Side-chain swaps in a minibinder against a Desulfovibrionaceae esterase

A serine lying near a histidine, a pairing typical of esterase active sites, is the most distinctive residue of this site on an esterase from Desulfovibrionaceae. Mutants of an 81-residue minibinder against it were each compared with the template, meaning the best design up to that point. All structures and changes in binding were predicted by computer, and none was measured at the bench.

Target sequence: MKNIFLNIHGFGSSGSNSKAAALTCAFPDHKLISPDLPANPQESLSILDAIIKDTDNRPLIMQGSSMGGLYALVMHIRHNIPALLINPALTPATLVGNRLGEVYEFSNGDQIVISDEHVAQFAEVEKEIASGIAGNHIARNKVMALIGEQDELLDQEIMKGILRKAGAEIISYDTDHRFTGFDEVVASDRKVRHFLLMNQD

Starting binder: MIPVKLRIRFFDDGSMKAIATADDGRIYQIELADGKLTLADKDGNVLDVIPAEPDTDAGMHPMHMAITILQNYLRRERGLQ

In the starting model, the binder's first strand paired with the target strand running from E102 to F106. A binder loop containing D55 to D57 met target S13, N17, S18, K19 and R178. The helix after it lay against target residues including F11, R99, Y104 and L153.

1. I67R had a large positive predicted effect. In the binder helix, isoleucine had only grazed target R99, whereas arginine formed a salt bridge with target E102. That pairing apparently outweighed the cost of bringing a like charge near R99, and the mutant became the template.

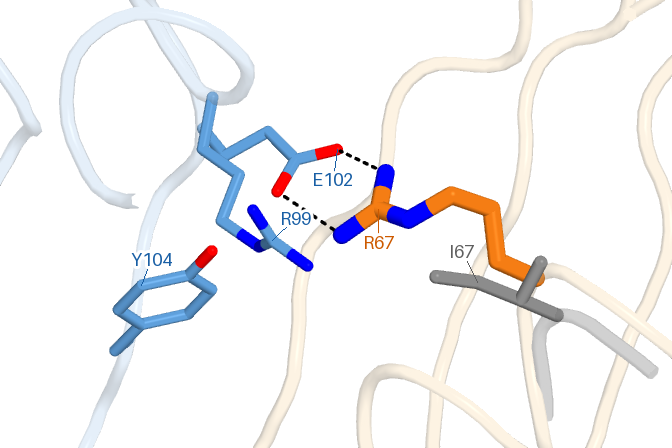
The I67R swap is shown with the old side chain in gray, the new one in orange, and target R99, E102 and Y104 in blue. The close-ups each come from a single predicted structure, whose polar contacts are dashed; some don't hold up in repeat predictions, and the text doesn't count them.

2. F11M, in the binder's first strand, left predicted binding about the same. Phenylalanine and methionine each made only glancing contact with target S107, so the interface probably depended little on this side chain. The template kept its phenylalanine.

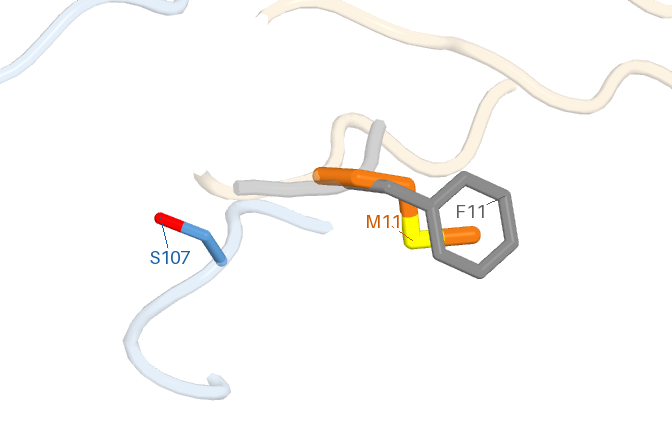
The binder's F11M swap is shown beside target S107.

3. For R7Y, the predicted effect was negative. Tyrosine rested against target V103, as arginine had at this strand position, and added hydrogen bonds to target E105 and Q111. These contacts did not explain the decline, and the swap was dropped.

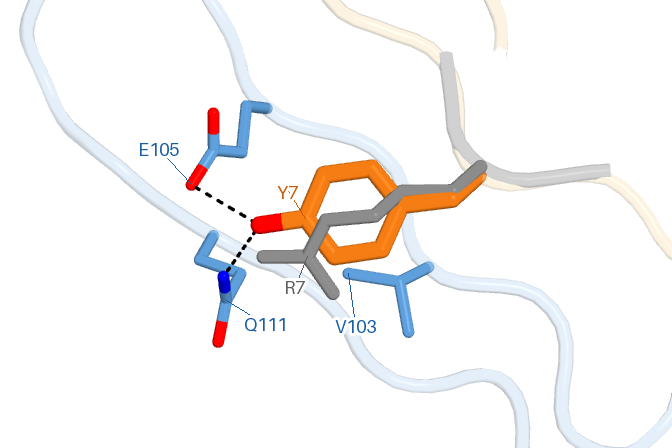
R7Y is shown with target V103, E105 and Q111.

4. The predicted effect of R9K+T56P+M60L was neutral. Lysine preserved the strand's salt bridge to target E105, while proline gave up the loop threonine's contacts with target S13, N17 and S18. In the helix, leucine still touched target F11 but, unlike methionine, did not reach L95 or L153. Binder D55 and D57 also lost hydrogen bonds, while binder H64 gained contact with target L153. The losses seemed tolerable in combination, but the template was unchanged.

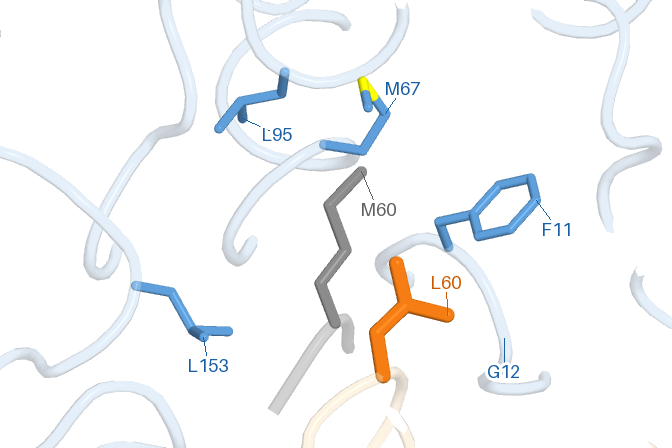
M60L is shown among target F11, G12, M67, L95 and L153.

5. I8V+R9K+M63I gave a positive predicted effect. Valine retained the backbone hydrogen bonds to target V103 and E105 and the contact with Y104, and lysine retained the salt bridge to E105. Isoleucine in the helix stayed against target Y104 but lost methionine's contact with target F11. Nearby, binder M60 traded target L153 for R99, binder H61 met target H177, and binder H64 formed a hydrogen bond to the backbone of target E152. The helix may have settled more favorably, although no single swap could be credited. All three entered the template.

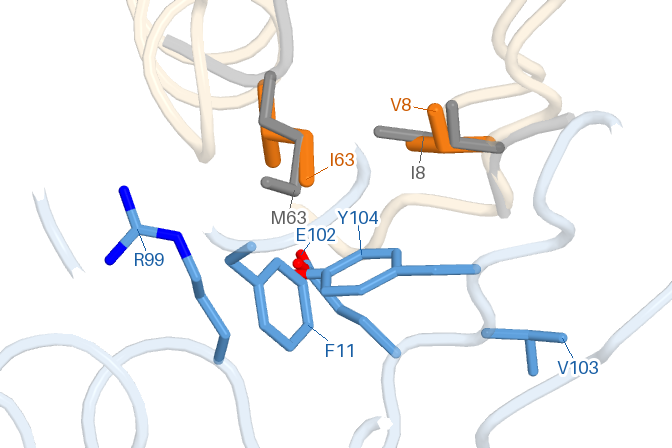
I8V and M63I are shown with target F11, R99, E102, V103 and Y104.

6. With D55L, the predicted effect was strongly negative. The loop aspartate had made a hydrogen bond to target S18 and a salt bridge to target R178, neither of which a leucine side chain can supply. The mutant could not be placed reliably on the target, so the loss of those bonds was only a plausible cause. D55 was retained.

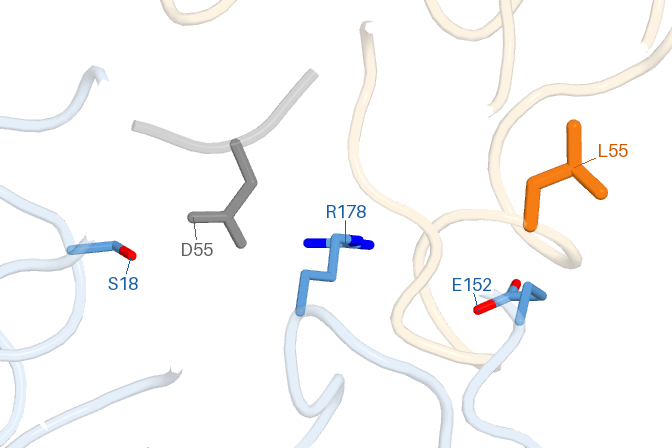
D55L is shown with the mutant laid onto the earlier design's pose, near target S18, E152 and R178.

7. A58D produced a large positive predicted effect. Alanine in the binder loop had scarcely reached target H177 and R178, but aspartate lay against target S66 and H177, the serine and histidine pair, and hydrogen-bonded to both. A short carboxylate is well suited to accepting bonds from such side chains, and it probably anchored the loop. Binder D57 gained hydrogen bonds to target G10 and S18, while binder D55 and T56 lost theirs to S18, and D55 lost its salt bridge to target R178. This mutant became the template.

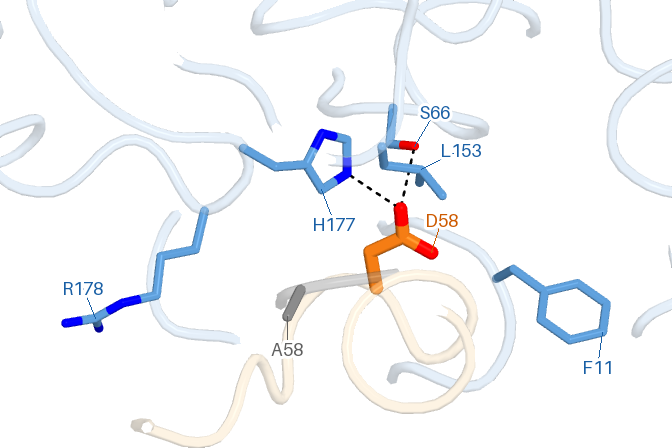
A58D is shown with target F11, S66, L153, H177 and R178.

8. K9R, which restored the starting residue, made no appreciable difference to predicted binding. Arginine still lay against target E105, though without lysine's salt bridge. This suggested that the gain in the fifth mutant owed little to its lysine, which nevertheless stayed in the template.

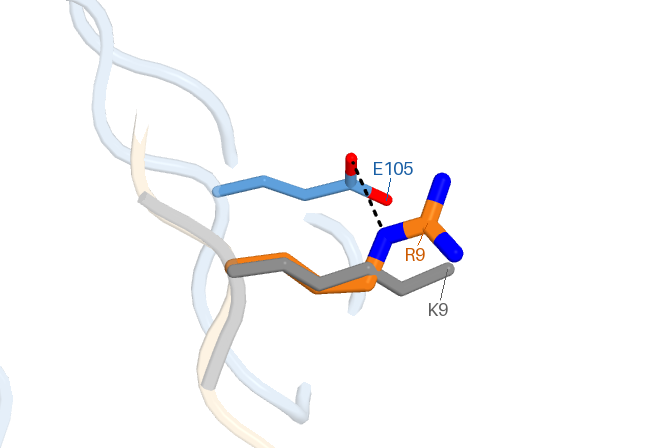
K9R is shown beside target E105.

9. T56N was neutral in its predicted effect. The loop's backbone hydrogen bond to target S13 persisted, and asparagine added a bond to the backbone of target S18. The extra bond brought no evident benefit, perhaps because polar groups must give up water to pair with each other. Threonine was kept.

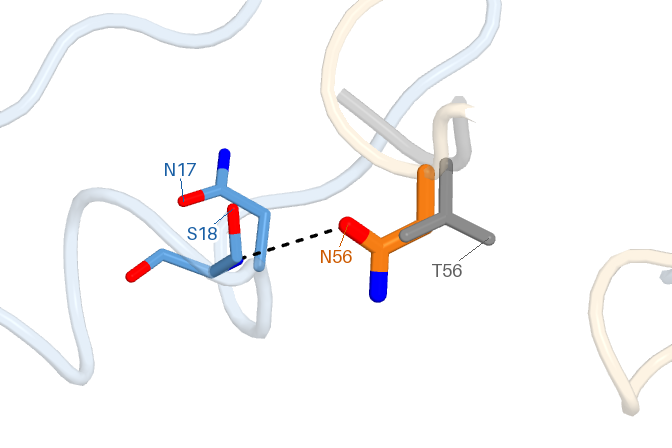
T56N is shown with target N17 and S18.

10. K5L+D12P+T56K left the prediction essentially level. On the strand, leucine replaced a hydrogen bond to the backbone of target L100 with packing against target G101 and E102. Proline, just past the strand, likewise exchanged a hydrogen bond for packing at target S107. Lysine at binder position 56 kept the backbone bond to target S13. The changes may have been individually small or may have offset one another, and none was adopted.

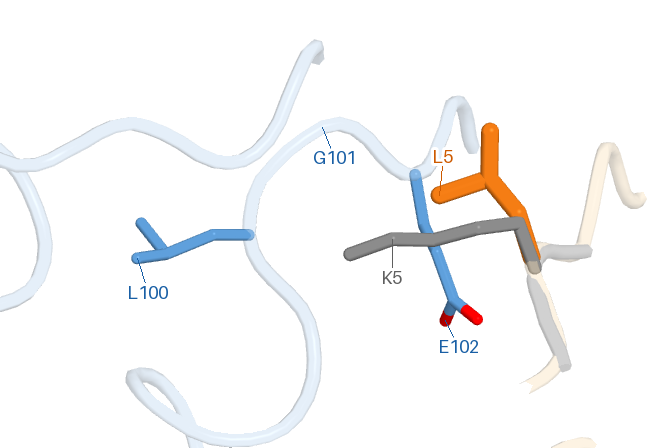
K5L is shown with target L100, G101 and E102.

11. A negative predicted effect followed from H64V. The helix histidine had touched target E152 and L153 and hydrogen-bonded to the E152 backbone. Valine, shorter and nonpolar, kept only the L153 contact, which suggested that reach and a polar tip both had value here. The template kept H64.

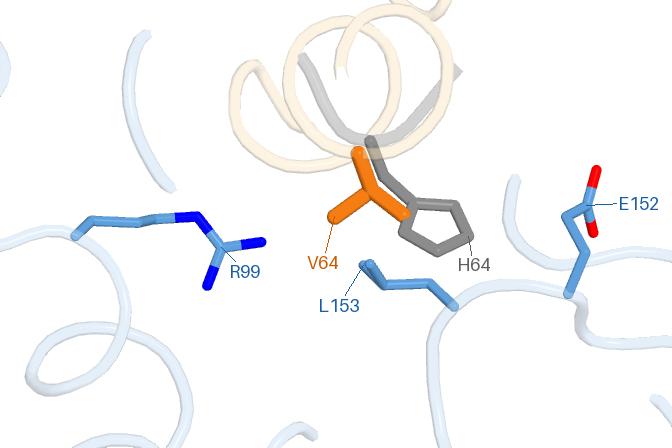
H64V is shown with target R99, E152 and L153.

12. The predicted effect of D58I was large and negative. The hydrogen bonds to target S66 and H177 disappeared, and isoleucine instead sat against target G12, with a backbone bond to target S13. Since alanine and isoleucine both fared much worse than aspartate, this position seemed to need polar bonding rather than simple bulk. The swap was rejected.

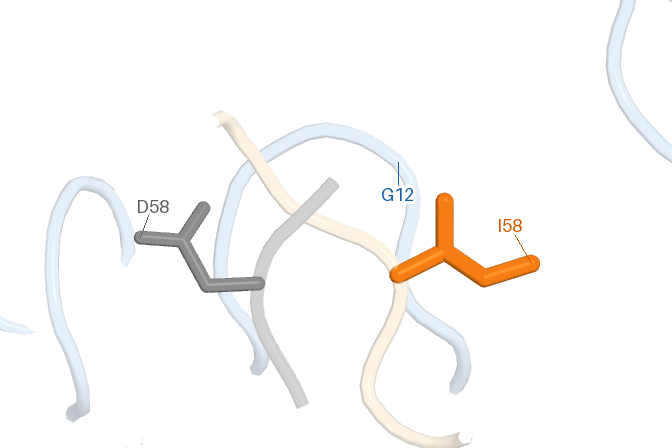
D58I is shown near target G12, with the old binder laid onto the new pose.

13. L6A+M60W+R67M had a strongly negative predicted effect. Alanine kept the strand's backbone bonds but lost leucine's packing against target E102. Where binder M60 had touched target F11 and R99, tryptophan also reached target M67, L95, V96, Y104 and L153. Methionine at binder position 67 lay against target R99 and gave up the salt bridge to E102. The first mutant made that lost bridge a reasonable suspect, but the swaps were not separated, and crowding by tryptophan or the lost leucine contact could also have contributed. None was carried forward.

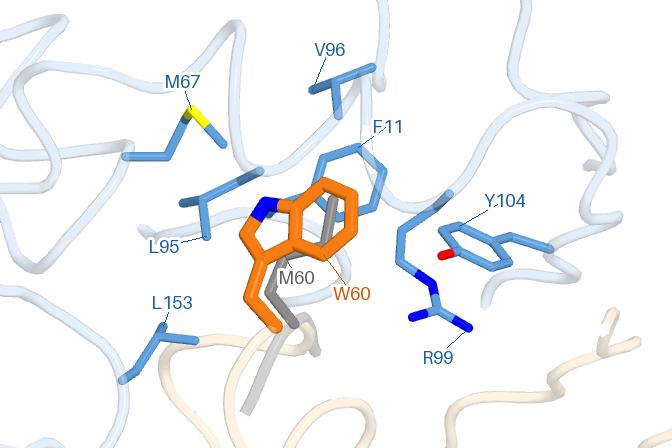
M60W is shown among target F11, M67, L95, V96, R99, Y104 and L153.

14. M60R was sharply negative in its predicted effect. Arginine kept methionine's contact with target F11 but lost the one with R99. Elsewhere, binder D57 lost its backbone bond to target G10, and binder H64 its packing against target E152. A positive charge was probably ill suited to a largely nonpolar patch bordered by a target arginine. Methionine remained.

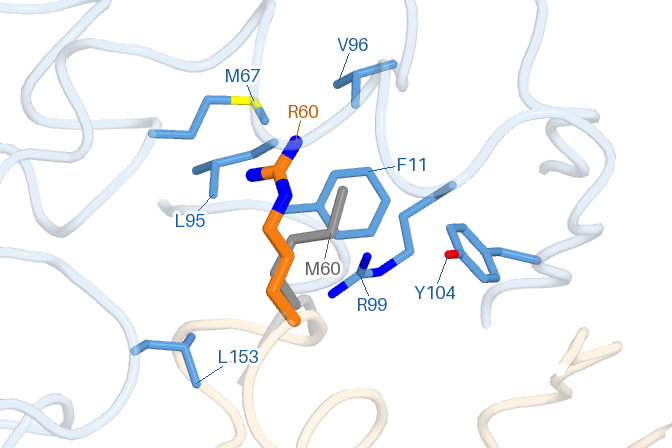
M60R is shown among target F11, M67, L95, V96, R99, Y104 and L153.

15. For I63R, the prediction was a large negative effect. Arginine kept isoleucine's contact with target Y104 and added a salt bridge to target E102 and a hydrogen bond to the backbone of target V103. However, binder K5 lost its bond to target L100, and binder L6 lost its hold on E102. The long side chain seemed to make its contacts at the expense of the neighboring strand pairing, and the template kept I63.

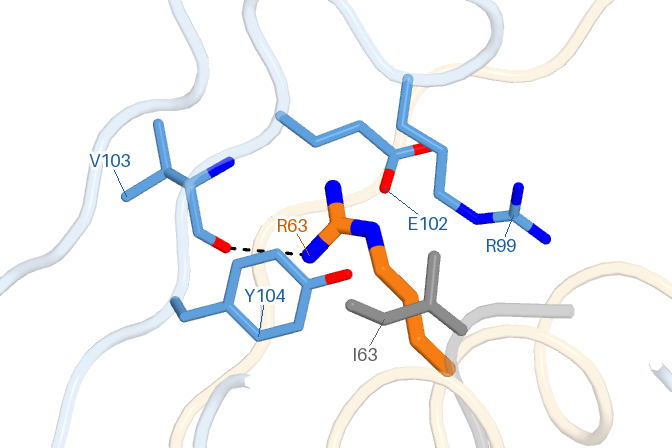
I63R is shown with target R99, E102, V103 and Y104.

The best design overall was the seventh mutant, which carried I8V+R9K+A58D+M63I+I67R relative to the start. Its predicted binding was far better than that of the starting binder, and its interface was modelled with confidence.

Final binder: MIPVKLRVKFFDDGSMKAIATADDGRIYQIELADGKLTLADKDGNVLDVIPAEPDTDDGMHPIHMARTILQNYLRRERGLQ

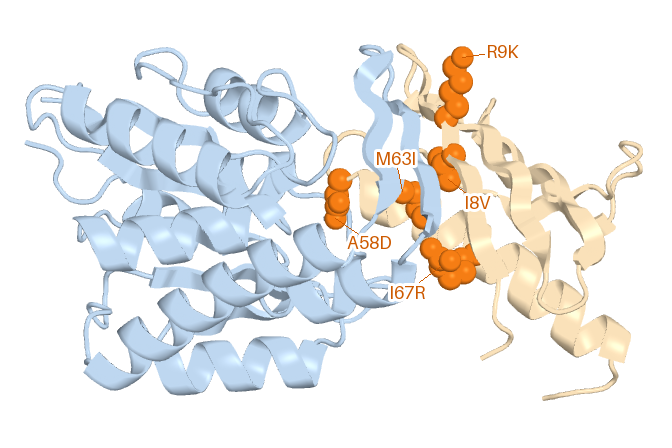
The final complex is shown with the target in pale blue, the binder in pale orange, and the side chains that differ from the start as orange spheres.

Against this target, the predictions favored a binder that paired a strand with target E102 to E105 and placed charged side chains at particular points beyond it. The clearest preferences were for aspartate at binder position 58, bonded to target S66 and H177, and arginine at binder position 67, paired with target E102. Along the binder helix, they favored moderately sized nonpolar residues at 60 and 63, against target F11 and Y104, and a histidine at 64 that could reach the backbone of target E152. Aspartate was also preferred at binder position 55, although it was tested only before D58 altered the loop's contacts. Binder positions 9, 11 and 56 tolerated the swaps tried, as did 5 and 12 in combination.

The changes to avoid in the binder were nonpolar replacements at 55, 58 or 64, arginine at 60 or 63, tyrosine at 7, and the combination L6A+M60W+R67M. Added contacts alone did not ensure better predicted binding, particularly when existing polar bonds were lost along the way.